# Reading the Binder Surface of RsfS

## The strand face and its flanking loops

The target is the bacterial ribosomal silencing factor RsfS, which binds the large ribosomal subunit and hinders its joining with the small one.

Target sequence: MVTKEKTKNRDMLEKIITYANEKKPDLIKIMNVGKITSLTDYFVIIKGSSNIHLRSIADNIKKKMKENGQNVWHMEGYENAKWILMDYVDIVIHIFDEETYYYYDIESLWGNAEVETLKTGE

The binder covers a largely greasy and aromatic surface. At its centre lie target strand residues Phe43, Trp73, His74, Trp83, Leu85 and Val92, with acidic Glu76 and Asp87 among them. On one side runs the loop from Ile36 to Thr40; on the other, Tyr103, Tyr104, Leu109 and Trp110 form a second aromatic patch.

Structures and outcomes alike are computed, and no experiment has confirmed any of them.

The starting binder is a 91-residue helical minibinder.

Starting design: SESVFQRLRRRVSPGQPDFRLYLYGIMLYAGQSNPESLPEAYEELYEEESEEALEKFFEALEEVLEKASEEQREKLEKFMEKMLEPFEREQ

Predicted starting complex, target first:
């Protein structure tokens, strides 16, 4: 049961990463936060470029996840597209433009989280 | 002498662009050992965009700040300062 749930989250993570990469973000990082907060199990941090690019990443993730039976629970920041948040309950996706990524520096805020950095195009 | 918490509480309102995103950022930061009351208050605010729900969120956040270690309080206040910067600019 617990093993199956962790496999489900990992499968969701891999799908999210695949769909994000189809729009060629600058980077993707996965932060395992489930042992240090009750908010969620994972943050997926994505750095893109323009507001149009951020929206295209979010649109592709939302569409492809829905096709796999996973609806986003909450989405914020889509219109201004400097920081788009996509809440999938056990996984929360943060899509930043470059300036906003470095401004909030979410990664250092959660410095005790286990971080996995993925190459673009994988 | 006004704390960053009091400044933020004064500036955030339901009519502002991305106000829920800003509150999620606070919750994201405070979520390292968060009491469940803060996520519950955020969800209530998300469902019911009212001044009453916003006040409940800030009351829950105040409790988090009161119980936080000095290290966690400093991190939260630093994050709140960054969130305030756009409101305290002329743009």
């Amino acid at each position: 049961m617990v093993t199956k749930e962790k496999t489900k989250n990992r499968d969701m993570l891999e799908k999210i990463i695949t769909y994000a990469n189809e729009k060629k973000p600058d980077l993707i990082k996965i932060m395992n936060v489930g042992k240090i907060t009750s908010l969620t199990d994972y943050f997926v941090i994505i750095k893109g470029s323009s507001n149009i690019h951020l929206r295209s990443i979010a649109d592709n993730i939302k569409k492809k996840m829905k096709e796999n039976g996973q609806n986003v629970w909450h989405m914020e920041g889509y219109e201004n597209a400097k920081w788009i948040l996509m809440d999938y309950v056990d996984i929360v996706i943060h899509i930043f433009d470059e300036e906003t990524y470095y401004y909030y520096d979410i990664e250092s805020l959660w410095g005790n989280a286990e971080v996995e950095t993925l190459k673009t195009g994988e | 002498s006004e704390s960053v918490f009091q400044r933020l509480r004064r500036r955030v309102s339901p009519g502002q662009p991305d106000f829920r995103l800003y509150l999620y950022g606070i919750m994201l930061y405070a979520g390292q050992s968060n009491p469940e009351s803060l996520p519950e208050a955020y969800e209530e605010l998300y469902e019911e965009e009212s001044e009453e729900a916003l006040e409940k969120f800030f009351e829950a956040l105040e409790e988090v700040l009161e119980k936080a270690s000095e290290e966690q309080r400093e991190k939260l206040e630093k994050f709140m300062e960054k969130m305030l910067e756009p409101f305290e600019r002329e743009q």

Its helix 2 crosses the strands, with binder Leu21, Tyr24 and Leu28 facing target Trp83, Leu85 and Phe43. Helix 3 brings Glu43 and Tyr46 to target Trp73, His74 and Glu76. Helix 5 sets Phe79, Lys82 and Glu85 against target Tyr103, Tyr104 and Leu109.

## The Leu39 loop and the His74 strand

The first candidate carries V12I/G25P/P39F/V64S. In the starting design, binder Val12 and Val64 touch nothing on the target, Gly25 only grazes target Trp83, and Pro39 only grazes target Leu39. Carrying V12I/G25P/P39F/V64S, the binder is predicted to bind better than the starting design, and all four mutations are carried forward. Pro25 now rests on target Trp83, and Phe39 reaches target Leu39 and Trp73. Added nonpolar surface probably helps, but the four mutations are not separated.

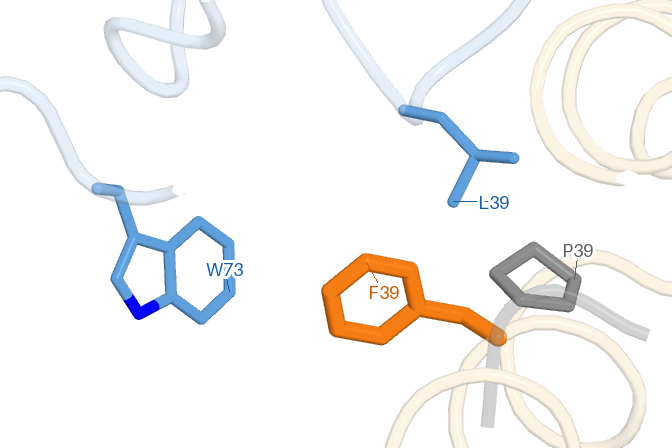
P39F, with the old side chain in gray, the new one in orange and target residues Leu39 and Trp73 in blue. These views use one predicted model apiece and draw its polar contacts as dashes; the discussion ignores those that don't recur across predictions.

The next candidate is Y46L, on helix 3, where the tyrosine lies against target His74. Swap in Y46L and the binder ends up a weaker one, by prediction. Leu46 still touches His74, but binder Glu43 loses its hydrogen bond to that histidine and its contact with target Trp73, which Phe39 also leaves. Leucine has neither the ring nor the hydroxyl of tyrosine, and that may be why the neighbourhood loosens.

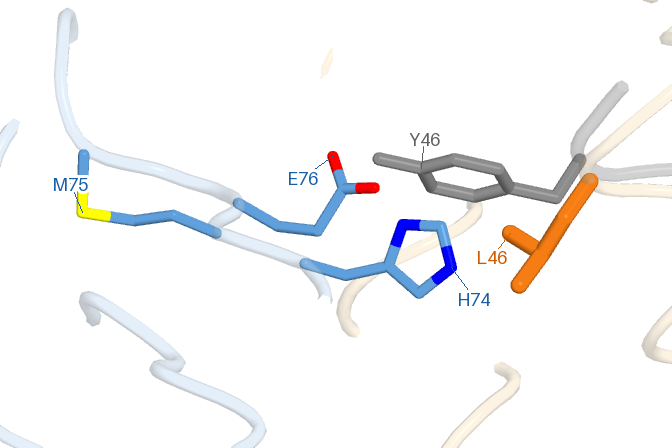
Y46L beside target residues His74, Met75 and Glu76.

G31K places a long, charged side chain on helix 2, where glycine just brushes target Leu39. For G31K, predicted binding to the target is lower. Lys31 does pack against Leu39, and binder Leu28 gains target Val92. In exchange, Tyr24 leaves Val92, Gln32 leaves target Ile36 and Glu43 no longer packs on His74. The added bulk may disturb these neighbours, so a new contact need not be a net gain.

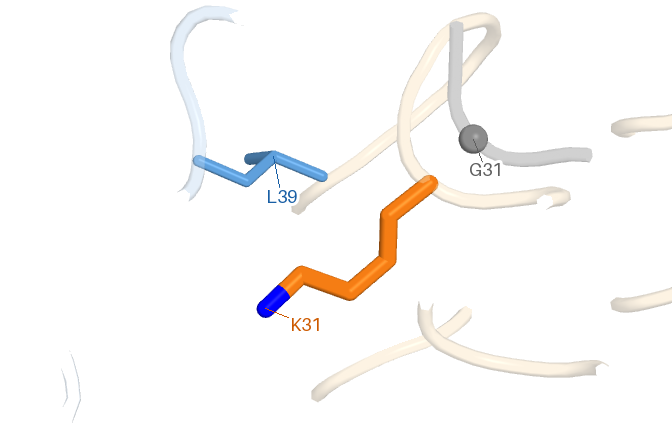
G31K beside target residue Leu39.

## The Leu109 and Trp110 patch

The D18E/Y29R/K75R/E85N candidate changes four polar or aromatic positions. In the best design so far, binder Asp18 hydrogen-bonds target Asn80, Tyr29 packs on target Leu109 and Trp110, Lys75 makes slight contact near Leu109, and Glu85 hydrogen-bonds target Tyr103. Carrying D18E/Y29R/K75R/E85N, the binder is expected to bind worse than the best design so far. Arg29 gains a salt bridge with target Glu114, and Arg75 a hydrogen bond to the backbone of target Ser108. But Glu18 hardly meets Asn80, Asn85 reaches Tyr103 only through its own backbone, and Glu43 loses His74. The new charged contacts apparently do not repay these losses, though no single mutation can be blamed.

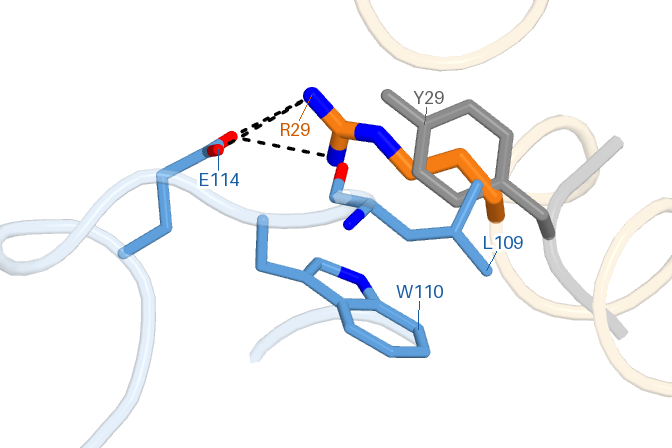
Y29R beside target residues Leu109, Trp110 and Glu114.

## Return to His74 and Leu39

Y46D returns to the tyrosine that packs on target His74, replacing it with a short acid. Swap in Y46D and the binder ends up much weaker, according to the prediction. Asp46 makes no lasting contact with the target, and Glu43 again loses its hydrogen bond to His74 and its packing on Trp73. Aspartate is small and charged, so it probably cannot replace the tyrosine's packing. Leucine, which kept the His74 contact, costs less.

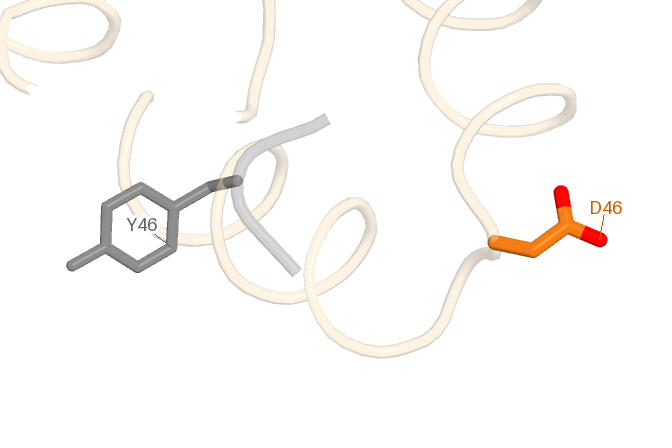
Y46D, with the old binder laid onto the new pose and no target residue close enough to be drawn.

F39K replaces the phenylalanine that touches target Leu39 and Trp73. For F39K, predicted binding is steady, and the best design so far keeps Phe39. Lys39 packs on the same two residues. Its long carbon chain can plausibly cover them much as the ring does, which suggests that reach matters more here than aromaticity.

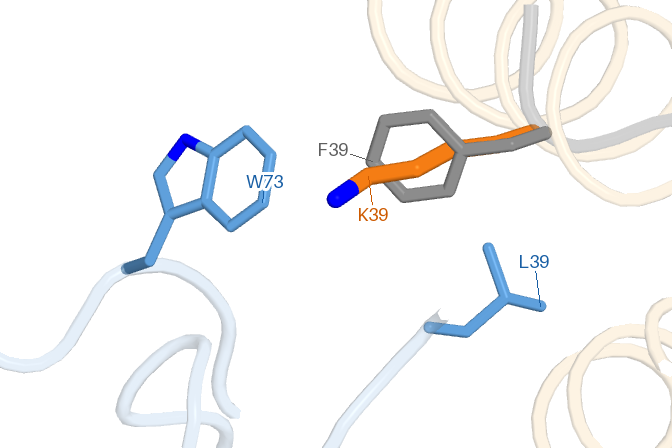
F39K beside target residues Leu39 and Trp73.

## Tyr103, Tyr104 and the strand centre

K82V concerns helix 5, where Lys82 packs on target Tyr103 and Tyr104. Its side chain hydrogen-bonds the backbone of Tyr103, and its own backbone makes a further bond to that residue. Carrying K82V, the binder is predicted to bind worse than the best design so far. Val82 keeps the packing and the bond from its own backbone, but a valine side chain cannot hydrogen-bond. That lost polar contact is a likely cause, alongside binder Phe79 leaving Tyr104.

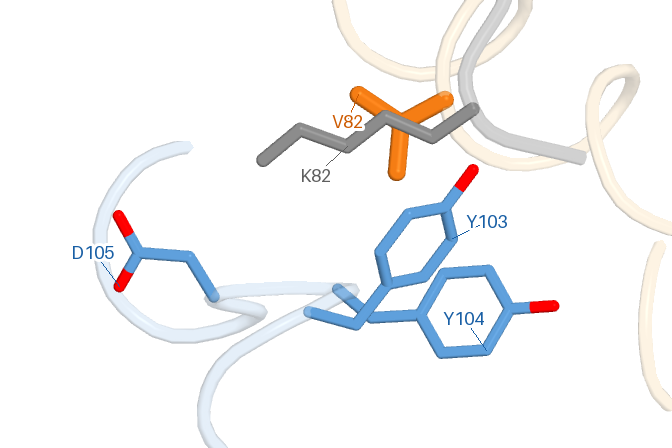
K82V beside target residues Tyr103, Tyr104 and Asp105.

The L21F/M27L/E43D/K82L candidate touches three helices. Binder Leu21 packs on target Glu76, Trp83 and Leu85; Met27 makes slight contact with Leu39; Glu43 packs on Trp73 and His74 and hydrogen-bonds the latter; Lys82 holds Tyr103 as before. Swap in L21F/M27L/E43D/K82L and the binder ends up weaker in the model. Phe21 keeps only Trp83, Leu27 changes little, and the shorter Asp43 scarcely reaches His74. Leu82, like valine, loses the side-chain hydrogen bond. Any of these losses could contribute, and the candidate does not separate them.

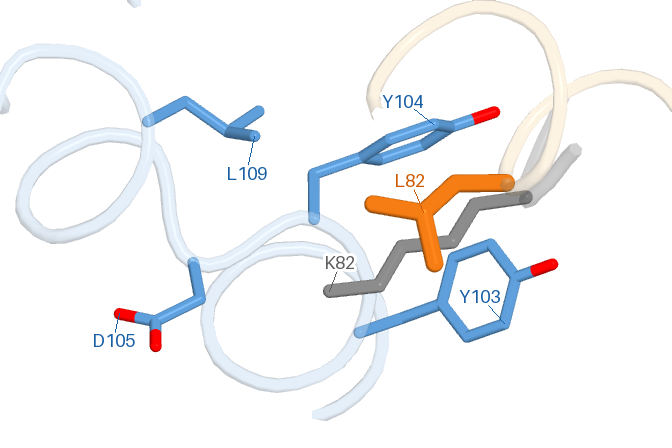
K82L beside target residues Tyr103, Tyr104, Asp105 and Leu109.

In L28T/E43L/Y46F/K82V, binder Leu28 starts out packed on target Leu39, Phe43 and Trp110, while Glu43, Tyr46 and Lys82 hold Trp73, His74 and the two tyrosines. For L28T/E43L/Y46F/K82V, predicted binding is far lower. The model does not settle on a reliable placement, so no new contacts can be read. Three of the four mutations remove polar groups and the other shortens a greasy side chain; which matters most stays open.

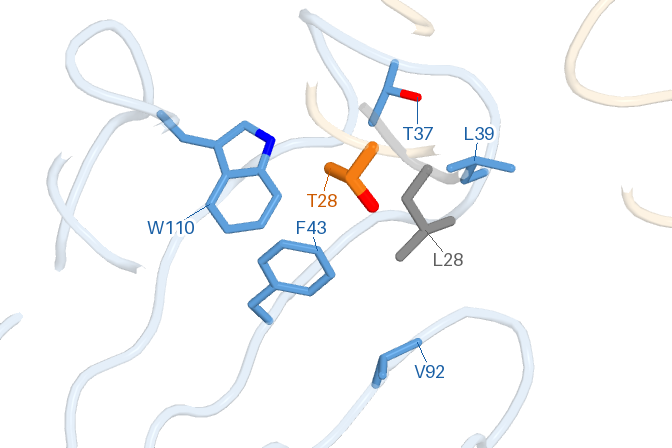
L28T beside target residues Thr37, Leu39, Phe43, Val92 and Trp110.

## From Leu109 across to Asp87

F79I swaps the helix 5 phenylalanine that packs on target Tyr104 and Leu109 for a smaller, branched side chain. Carrying F79I, the binder is predicted to bind better than the best design so far, and the mutation is carried forward. Ile79 keeps Leu109 but gives up Tyr104. Meanwhile binder Tyr24 gains target Leu39, Phe43 and His94 and loses a hydrogen bond to Asp87. The smaller side chain may let the helices settle differently, but the contacts do not settle the matter.

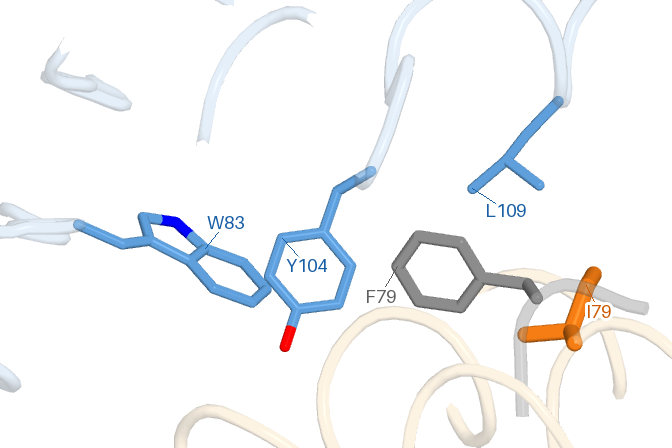
F79I beside target residues Trp83, Tyr104 and Leu109.

P14I/Y24H pairs a loop position that touches nothing on the target with Tyr24, now packed on target Leu39, Phe43, Leu85, Val92 and His94. Swap in P14I/Y24H and the binder ends up a stronger one, by prediction; both mutations are kept. Ile14 still has no contact. His24 touches fewer residues, only Leu85 and Val92, but hydrogen-bonds Asp87. A compact, polar ring plausibly suits a site where an acid sits among greasy residues, though the share owed to P14I is unknown.

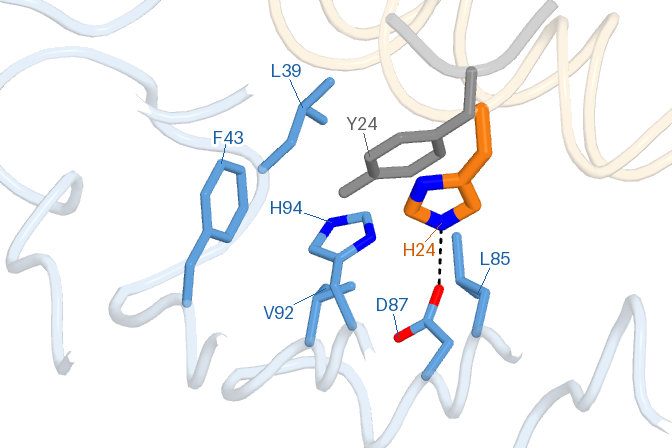
Y24H beside target residues Leu39, Phe43, Leu85, Asp87, Val92 and His94.

Y29L/I79Y/K82I/M83F reworks the aromatic patch. Binder Tyr29 packs on target Trp110, Ile79 on Leu109, Lys82 on Tyr103 and Tyr104 with its side-chain hydrogen bond, and Met83 on Trp83 and Tyr104. For Y29L/I79Y/K82I/M83F, predicted binding is far lower. Tyr79 gains packing and a hydrogen bond at Trp110, while Leu29 and Phe83 keep their old partners. Ile82 cannot make the lysine's side-chain bond, and Tyr46 loses its bond to Glu76. These losses fit the direction, but the mutations cannot be ranked.

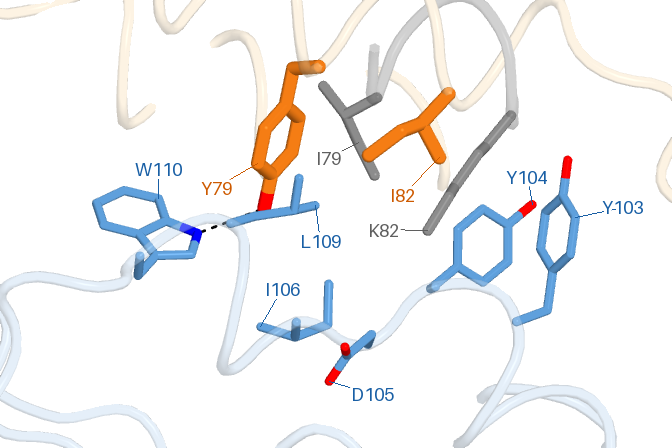
K82I and I79Y beside target residues Tyr103, Tyr104, Asp105, Ile106, Leu109 and Trp110.

## The Ile36 loop, the Asp87 pocket and the rim

Q32M sits near the end of helix 2, where glutamine packs on target Ile36. Carrying Q32M, the binder is modelled to bind worse than the best design so far. Met32 still packs on Ile36, so the local contact offers little explanation. Elsewhere, binder Asp18 loses its hydrogen bond to the backbone of target Gly77, and Glu43 stops packing on His74. Losing the polar group of glutamine may matter, but this is uncertain.

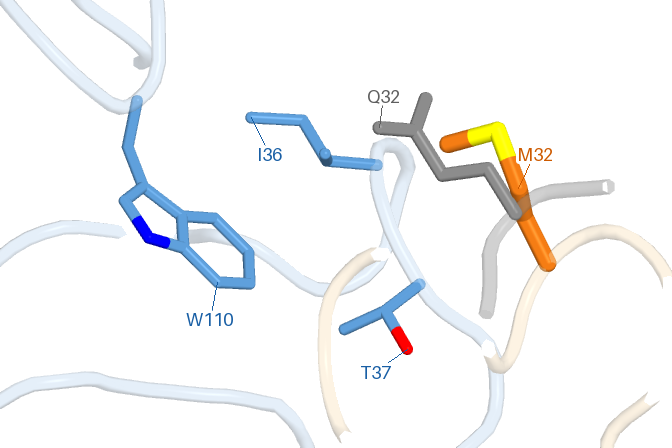
Q32M beside target residues Ile36, Thr37 and Trp110.

Q72F lies on helix 5, at a glutamine with no lasting target contact. Swap in Q72F and the binder ends up far weaker in the prediction. Phe72 does not touch the target either, and the only recorded loss is Glu43 packing on His74. That is too little to explain so large a drop.

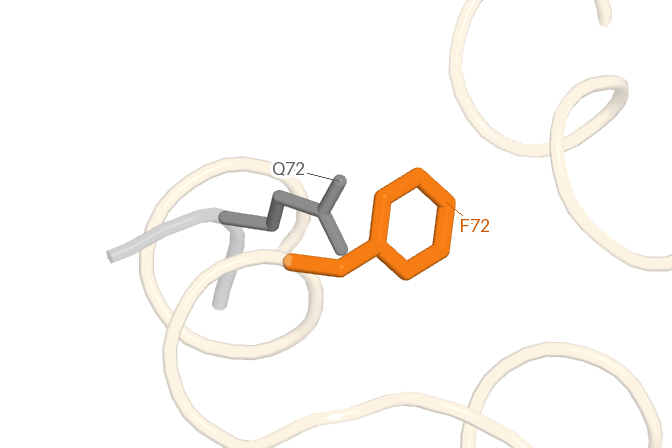
Q72F, with no target residue close enough to be drawn.

H24N replaces the histidine that packs on target Leu85 and Val92 and hydrogen-bonds Asp87. For H24N, predicted binding is far lower. The whole binder shifts: Asn24 meets Trp83 instead, Leu21 leaves Leu85, and Asp18 loses the Gly77 backbone. Asparagine is polar but has no ring, so it probably cannot fill the space that histidine, and tyrosine before it, occupied.

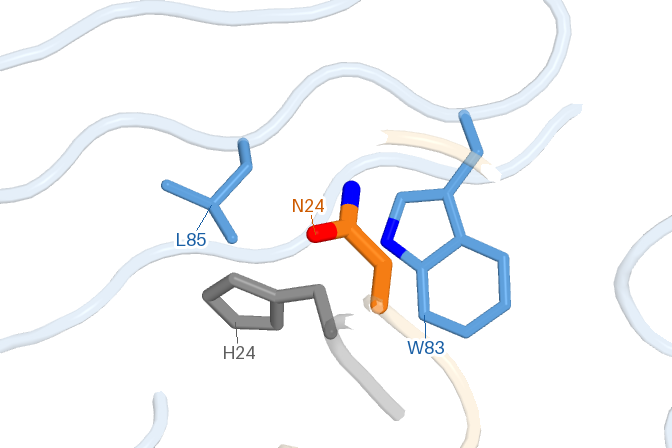
H24N, with the old binder laid onto the new pose, beside target residues Trp83 and Leu85.

E40A/I79F joins a glutamate that touches nothing on the target to Ile79, which packs on target Leu109. Carrying E40A/I79F, the binder is predicted to bind like the best design so far, which stays unchanged. Phe79 reaches Tyr104, Ile106 and Leu109, yet the wider contact brings no predicted gain. Either greasy side chain seems acceptable here, unless E40A masks a difference.

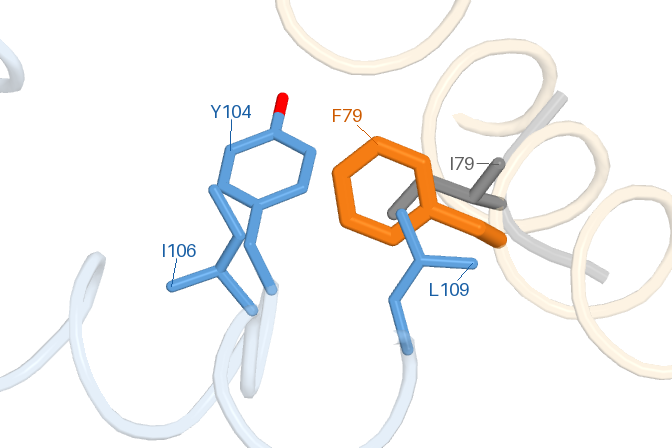
I79F beside target residues Tyr104, Ile106 and Leu109.

N34D adds a negative charge in the loop before helix 3, where asparagine has no lasting target contact. Swap in N34D and the binder ends up weaker, by prediction. Asp34 makes no contact either, and no other contact changes, so the interface leaves this result unexplained.

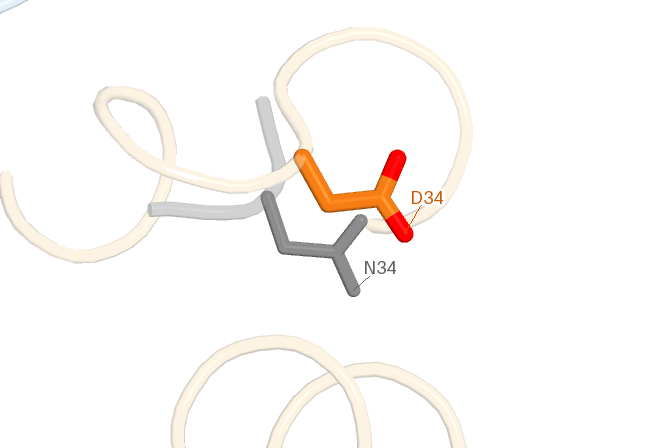
N34D, with no target residue close enough to be drawn.

The best design overall is therefore the P14I/Y24H candidate, which also carries V12I, G25P, P39F, V64S and F79I. Its predicted binding is far better than that of the starting design.

Final design: SESVFQRLRRRISIGQPDFRLYLHPIMLYAGQSNPESLFEAYEELYEEESEEALEKFFEALEESLEKASEEQREKLEKIMEKMLEPFEREQ

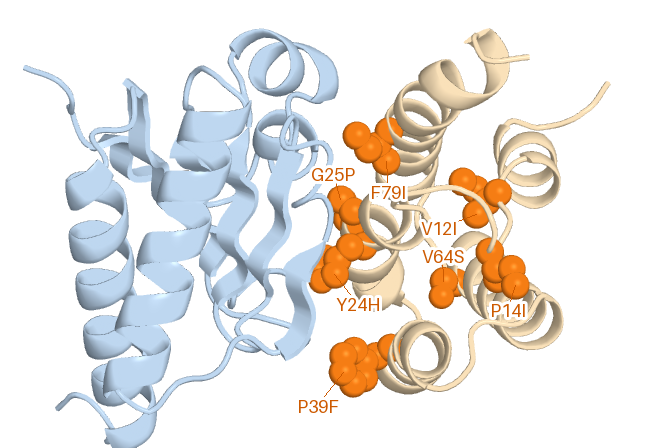
The whole final complex, with the target in pale blue, the binder in pale orange and the side chains that differ from the start as orange spheres.

## What this surface wants from a binder

The predictions favor a ring at binder position 24, facing target Leu85, Val92 and Asp87. Histidine offers both packing and a hydrogen bond, whereas asparagine fails badly. At position 46 they favor tyrosine against His74 and Glu76: leucine is worse and aspartate much worse. Lysine suits position 82, since valine alone lowers predicted binding, and leucine and isoleucine appear only in weaker combinations.

Position 39 wants a side chain long enough to cover Leu39 and Trp73, and phenylalanine and lysine serve equally. Position 79 wants a greasy side chain against Leu109. Isoleucine was favored over phenylalanine once, but the two came out level later, alongside E40A. Glycine at 31 and glutamine at 32 are best left alone.

Glu43, Leu21, Leu28 and Tyr29 look valuable from their contacts, but their replacements were tested only in groups. Away from the contacts, Q72F and N34D are predicted to be costly for reasons the interface does not show. Overall, the predictions favor greasy cover with well-placed polar groups, and warn against judging a mutation by the number of contacts it adds.